# Substitutions in a nanobody designed against an actinomycete VOC domain-containing protein

Target, a VOC domain-containing protein from Actinomycetes: MERVAFTSSSIAHVRLTVTDIERSRQFYESVFGWPVLIEVPENADEPTRNQLSFLFGGVIYDLGGTLLGLRPVAADRFDEDRVGLDHIAFRLASKDELDSAAAHLDELGVAHEPVKDIGPSYILEFRDPDNIALELTAPK

Starting binder, a 116-residue nanobody: QLQLVESGGGLVQAGGSLRLSCTASGSTVLMGWFRQGPGKEREFVAVIIVKGDLTYYVDSVKGRFTISRDNAKNTLYLQMNSLKSEDTAVYYCAAMSESDKKVFYWGKGTRVTVSS

Computed backbone of the complex, before any changes:
């Protein structure tokens, strides 16, 4: 067996391509409540908008150990069967937190699957506004 | 007030390399390099989001330029390889301070000239 030349540990950042930044921000901010790390400031003048053009009108959230960005450059709909991403899962500390998340999604009117027992953990599956497949997972 | 001090500009032949440096006086959430070529608007070249090491490059420099930081020295670098005449510009260090995330701070700029 060959040794690899490096060791990786965790995902440092992920970027999601979305179709409508206002719609996606409302979804992710209301569902997850992550703090915004970088955005185009409200009422930014044109020079400031040009300086932040590398965001493509998007936003970057701080998940505490990982960054998640929204990049509003797409016009299509997510399909987990295309080469790319099947889904992304976010870890919660407990089943109680997962149940609270389900209730929170209900309050927001966000459709979701029932909480499932998959053996070593529980999961809660749902979709963002572009059909990106999302999951919350909690240990037993 | 965040202060940015650049260095490393100069004259270099096409195909050559140059390394720009920028030292910041305080904590930043974002640092980057922007450039303004003759008769052009200032454009972003490369930026790094300090937390999480997320980088962005303008397409024309991908694979040739590398942005990096030295946290101990609070210094930003731009390693520019395979330089082309169209890379000729004044290069500006820019940053957003952690305490004021609504304002970009700018260095005075350092001139890079790529000769054929």
């Amino acid at each position: 067996m060959e040794r690899v030349a490096f060791t990786s540990s965790s995902i440092a950042h992920v970027r999601l391509t979305v179709t409508d930044i206002e719609r996606s921000r409302q979804f992710y901010e209301s569902v997850f409540g992550w703090p915004v790390l970088i955005e185009v400031p409200e009422n930014a003048d044109e020079p400031t908008r040009n300086q932040l053009s590398f965001l493509f009108g998007g936003v970057i959230y701080d998940l505490g150990g990982t960054l998640l960005g929204l990049r509003p450059v797409a016009a299509d709909r997510f399909d987990e069967d295309r080469v790319g991403l099947d889904h992304i899962a976010f870890r919660l500390a407990s089943k109680d937190e997962l149940d609270s998340a389900a209730a929170h999604l209900d309050e927001l009117g966000v459709a979701h699957e029932p909480v499932k027992d998959i053996g070593p953990s529980y999961i809660l599956e749902f979709r963002d506004p572009d059909n990106i497949a999302l999951e919350l997972t909690a240990p037993k | 007030q965040l202060q940015l001090v650049e260095s490393g500009g100069g004259l270099v032949q096409a195909g050559g390399s140059l390394r720009l440096s920028c030292t910041a006086s305080g904590s930043t959430v974002l640092m980057g390099w922007f450039r303004q070529g003759p008769g052009k608007e200032r454009e972003f070249v490369a930026v790094i989001i300090v937390k999480g090491d997320l980088t962005y490059y303008v397409d024309s420099v991908k694979g040739r330029f590398t942005i990096s930081r030295d946290n101990a020295k609070n210094t930003l670098y731009l390693q520019m390889n395979s330089l082309k005449s169209e890379d000729t510009a004044v290069y500006y260090c820019a940053a957003m301070s952690e305490s004021d995330k609504k304002v970009f701070y700018w260095g005075k700029g350092t001139r890079v000239t790529v000769s054929s």

The target site combined helical residues (Thr48, Gln51, Leu52, Phe54, Leu55, Phe56), strand residues (Leu37, Ile38, Glu39, Asp62, Leu67) and loop residues (Val36, Pro41, Glu42, Asn43, Asp45). Numbering is sequential along each chain and follows no antibody scheme.

All structures and outcomes here are computed predictions, untested by experiment. Each mutant was compared with its parent sequence, the best design up to that point.

## L30I

Binder Leu30 had no assignable contacts, because the starting nanobody could not be placed reliably on the target. L30I appeared inconsequential for predicted binding. Exchanging leucine for its isomer left the placement unresolved, and the parent sequence was kept.

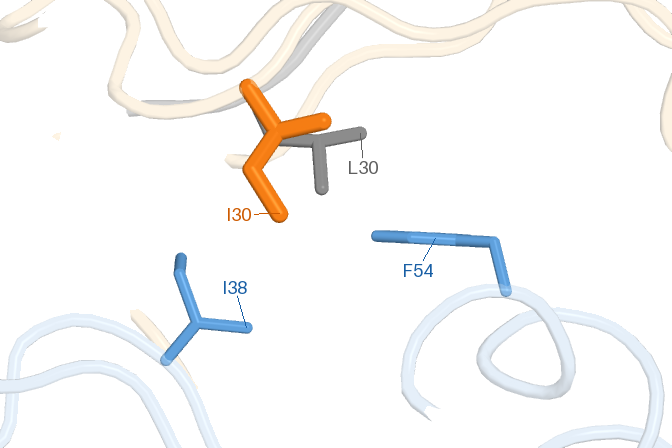
L30I, with the old side chain gray, the new one orange, and target Ile38 and Phe54 blue. In every panel, a dashed line is a polar contact in that particular model; the text counts only contacts that most of the models share.

## V47Y

The partners of binder Val47 were likewise unknown. With V47Y swapped in, the nanobody ended up a weaker predicted binder. No dependable pose emerged to explain the cost of the larger side chain, and valine stayed.

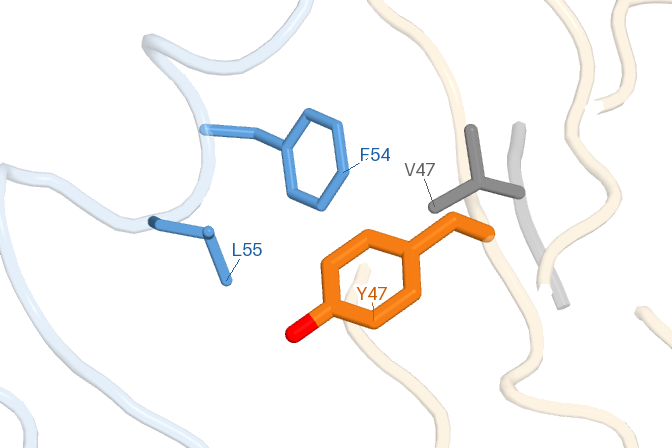
V47Y with target Phe54 and Leu55.

## I49P

Binder Ile49 also lacked defined contacts. The I49P mutant showed reduced predicted binding and was discarded. Its placement remained uncertain, although proline, which lacks an amide hydrogen, may have disturbed the nanobody's backbone.

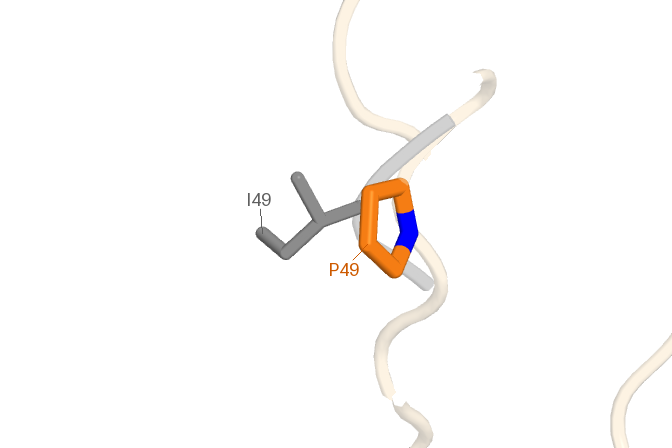
I49P, with the parent binder superimposed on the mutant.

## G52Y

Binder Gly52 had no side chain and no established partner. With G52Y in place, modelled binding was stronger than for the parent sequence. The nanobody now took a defined pose, in which Tyr52 lay against target Gly65 and Leu67 and hydrogen-bonded to the Gly65 backbone. Tyrosine probably supplied an anchor by combining a broad ring with hydrogen bonding. G52Y was carried forward.

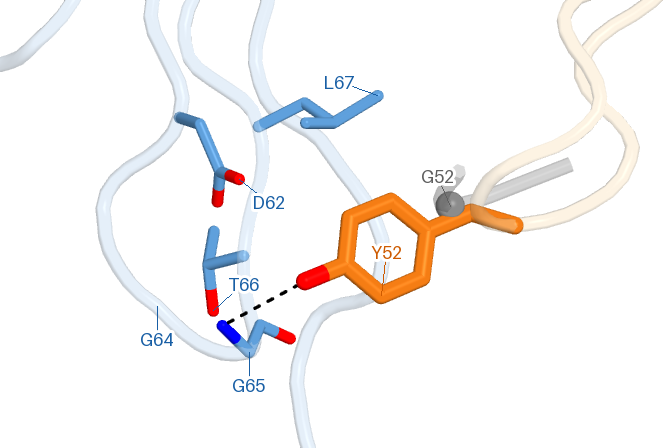
G52Y with target Asp62, Gly65 and Leu67.

## L30D/K101T

Binder Leu30 rested against target Ile38 and Phe54, while binder Lys101 grazed target Val36 and Leu37. In predicted binding, the L30D/K101T mutant was severely impaired. It lost its defined pose and was rejected. A carboxylate would plausibly be costly against those hydrophobic residues, but the effect of K101T could not be separated out.

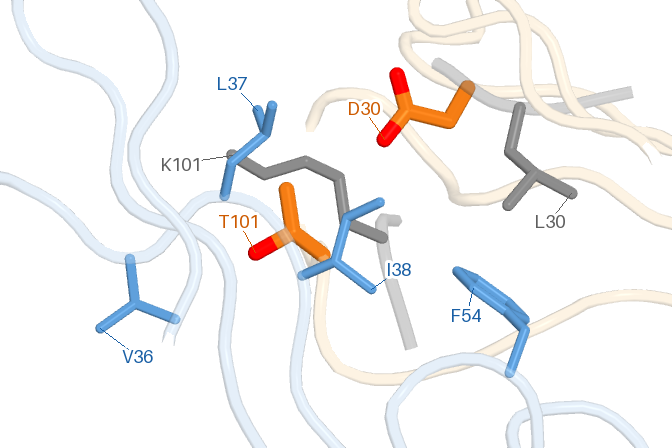
L30D/K101T with target Val36, Leu37, Ile38 and Phe54.

## Y56D

Binder Tyr56 packed against target Phe54. Y56D appeared beneficial to predicted binding and entered the parent sequence. Asp56 only brushed target Leu55, but the nanobody shifted. Its Leu30 moved from target Phe54 to Phe56, its Phe34 moved from target Gln51 to Thr48, and its Phe44 gained a backbone hydrogen bond to target Gln51. The benefit probably came from this resettling, perhaps permitted by removal of the bulky ring.

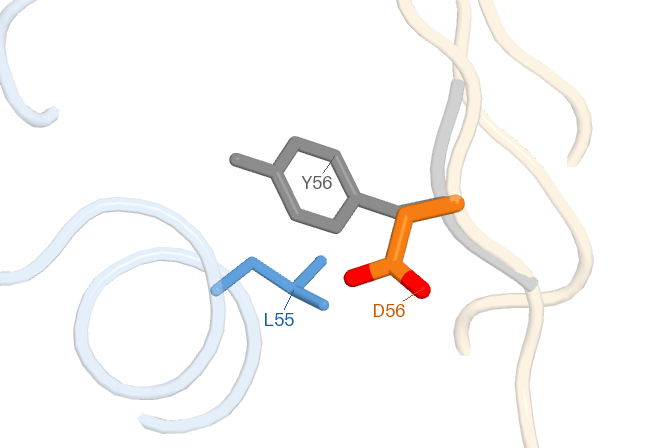
Y56D with target Leu55.

## L30M/A94N

Binder Leu30 contacted target Ile38 and Phe56, whereas binder Ala94 had no persistent target partner. Introducing L30M/A94N gave a much weaker binder in the model, and neither substitution was kept. The mutant could not be placed reliably. Flexible methionine may have fitted the hydrophobic patch poorly, asparagine may have been too large, or both.

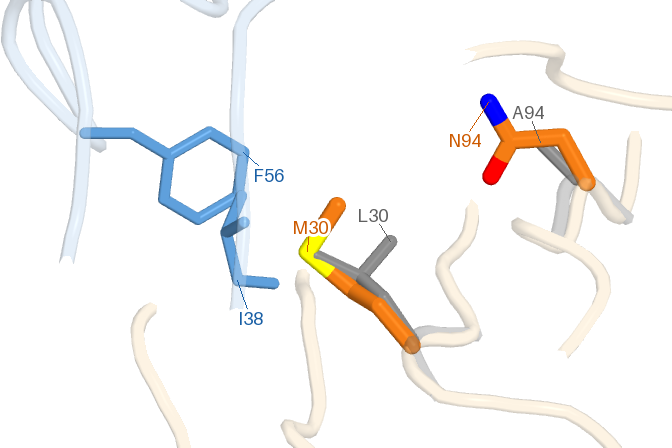
L30M/A94N with target Ile38 and Phe56.

## K102A

Binder Lys102 lay along target Glu39 and Glu42, forming both a salt bridge and a backbone-to-backbone hydrogen bond with the latter. The K102A mutant showed greatly reduced predicted binding and had no clear pose. Alanine can still form backbone hydrogen bonds, so the loss suggested that the long, positive side chain mattered beside these glutamates. Lysine was retained.

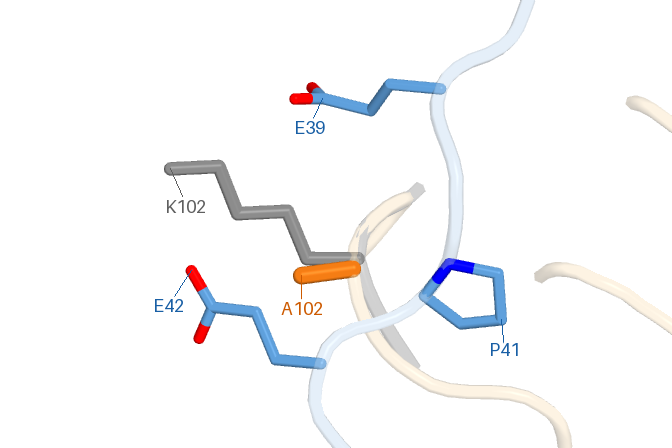
K102A with target Glu39, Pro41 and Glu42.

## V103T/F104L

Binder Val103 skimmed target Pro41 and Asn43. Binder Phe104 packed against target Pro41 and Leu52 and made a backbone hydrogen bond to Asn43. With V103T/F104L in place, computed binding was stronger than for the parent sequence, and both substitutions were adopted. Thr103 remained peripheral, while Leu104 kept the target Pro41 and Asn43 contacts but lost Leu52. These contacts did not explain the gain, and neither substitution could be credited alone.

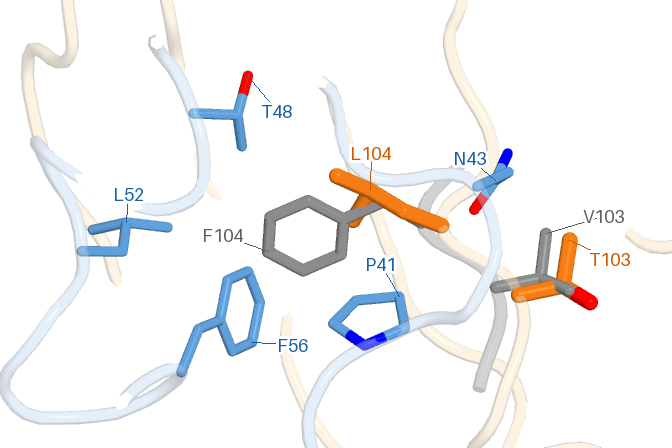
V103T/F104L with target Pro41, Asn43, Thr48, Leu52 and Phe56.

## T103D/L104G

Binder Thr103 lightly touched target Pro41 and Asn43, both of which binder Leu104 engaged more fully. Predicted binding of the T103D/L104G mutant was strongly impaired, and it was set aside. In a shifted pose, Asp103 lay near target Asp45, and Gly104 made a backbone hydrogen bond to target Thr48. The salt bridge from binder Arg42 to target Asp45 disappeared. Repulsion between the aspartates and lost packing on target Pro41 may both have contributed.

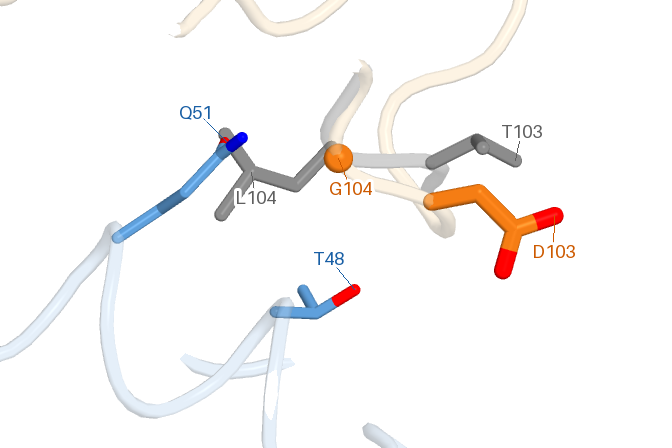
T103D/L104G with target Thr48 and Gln51.

## D56Y/K102S

Binder Asp56 now rested on target Phe54, and binder Lys102 still lay along target Glu39 and Glu42. D56Y/K102S appeared highly detrimental to predicted binding and was dropped. The pose moved, with Tyr56 contacting target Phe54 and hydrogen-bonding to target Arg15, while Ser102 found no lasting partner. Both substitutions probably hurt, since single mutants had favored aspartate over tyrosine at 56 and lysine over a small residue at 102.

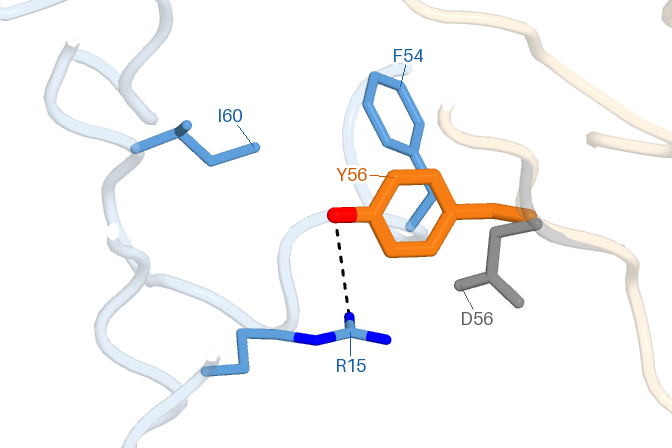
D56Y with target Arg15, Phe54 and Ile60.

## A94N

Binder Ala94, which made no consistent target contact, was next changed alone. With A94N swapped in, the nanobody ended up binding more weakly in the model, so alanine stayed. Asn94 hydrogen-bonded to target Gln51, but the pose shifted, and binder Phe34, Arg42 and Phe44 lost their respective interactions with target Thr48, Asp45 and Gln51. The new hydrogen bond apparently did not repay those losses.

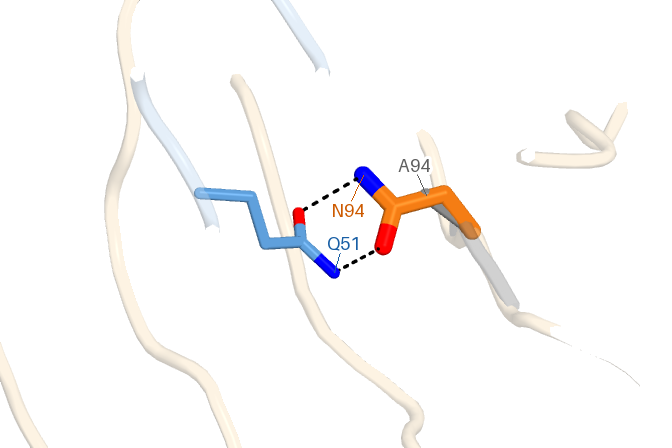
A94N with target Gln51.

## D56V/K101Y

Binder Asp56 contacted target Phe54, and binder Lys101 donated a hydrogen bond to the backbone of target Val36. The D56V/K101Y mutant showed sharply reduced predicted binding and was rejected. No trustworthy pose remained. Removing the lysine's amino group was one plausible cause, though valine may have shared responsibility.

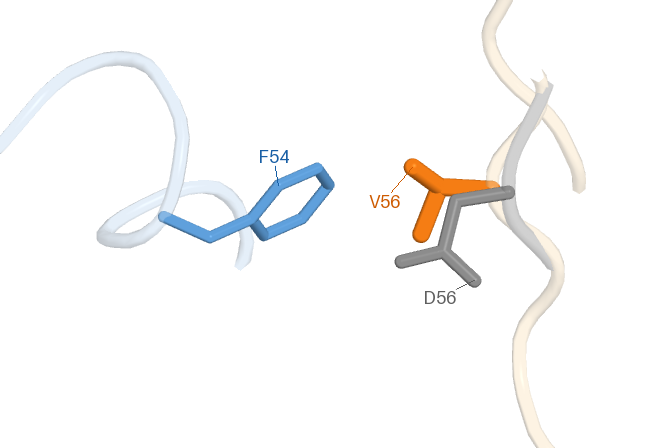
D56V with target Phe54.

## L54F

Binder Leu54 made glancing contact with target Leu67. With L54F in place, expected binding was weaker than for the parent sequence, which was kept. Phe54 of the binder made no sustained contact, although binder Lys51 gained packing against target Leu37. The ring seemingly added bulk without finding a complementary surface.

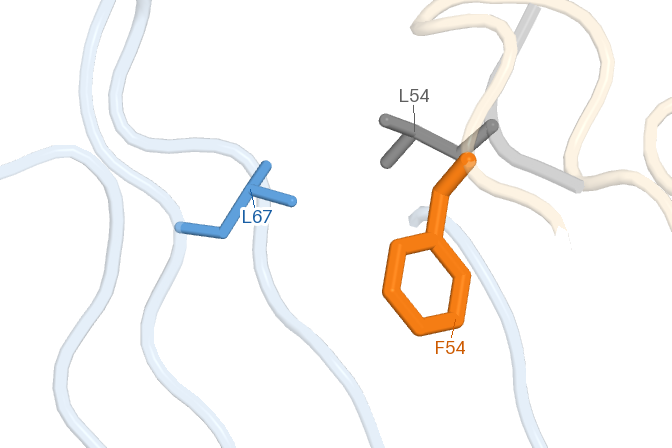
L54F with target Leu67.

## K51F

Binder Lys51 formed a salt bridge with target Asp62. In modelled binding, the K51F mutant was greatly impaired, and lysine was retained. Phe51 found no stable partner, while binder Val29 gained contact with target Leu37. Loss of the charge pair was the likely cause, since a neutral ring cannot offset a carboxylate's charge.

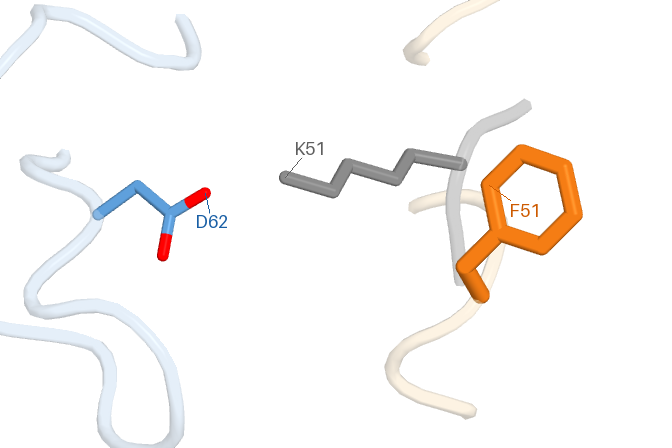
K51F with target Asp62.

## The resulting design

The best design carried G52Y/Y56D/V103T/F104L: QLQLVESGGGLVQAGGSLRLSCTASGSTVLMGWFRQGPGKEREFVAVIIVKYDLTDYVDSVKGRFTISRDNAKNTLYLQMNSLKSEDTAVYYCAAMSESDKKTLYWGKGTRVTVSS

Its predicted binding was far better than that of the starting nanobody, although the interface was modelled with only moderate confidence.

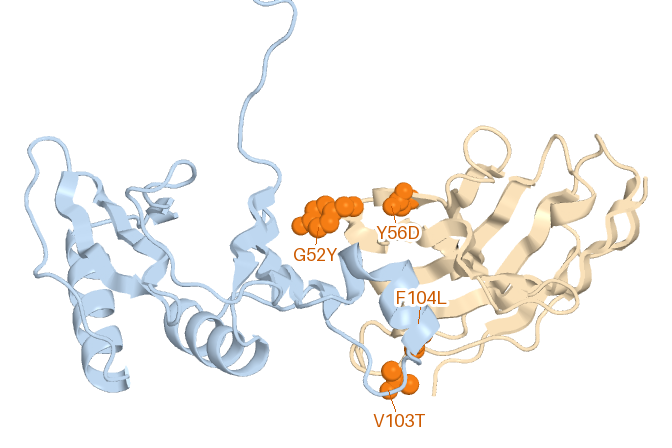
The final complex, with the target pale blue, the binder pale orange and the substituted side chains as orange spheres.

## What this target wants from a binder

The predictions favored long, positive side chains opposite the target's acidic residues: binder Lys51 at Asp62, Arg42 at Asp45, and Lys102 along Glu39 and Glu42. Single substitutions supported both lysines. They also supported tyrosine at binder position 52, which in the final model packed against target Leu37 and Leu67 and hydrogen-bonded to Asp62.

Hydrophobic binder residues covered much of the remaining site, with Leu30 on target Ile38, Phe34 on target Thr48 and Leu52, Val47 and Ile49 on target Leu55, and Met96 and Leu104 on target Pro41. Aspartate was preferred to tyrosine at binder position 56, and Thr103 and Leu104 were favored as a pair.

The predictions disfavored the aromatic replacements tried at binder positions 47, 51 and 54, along with proline at 49, asparagine at 94 and alanine at 102. Aspartate at 30 or 103, glycine at 104 and replacement of Lys101 also looked unfavorable, although that evidence came only from double mutants.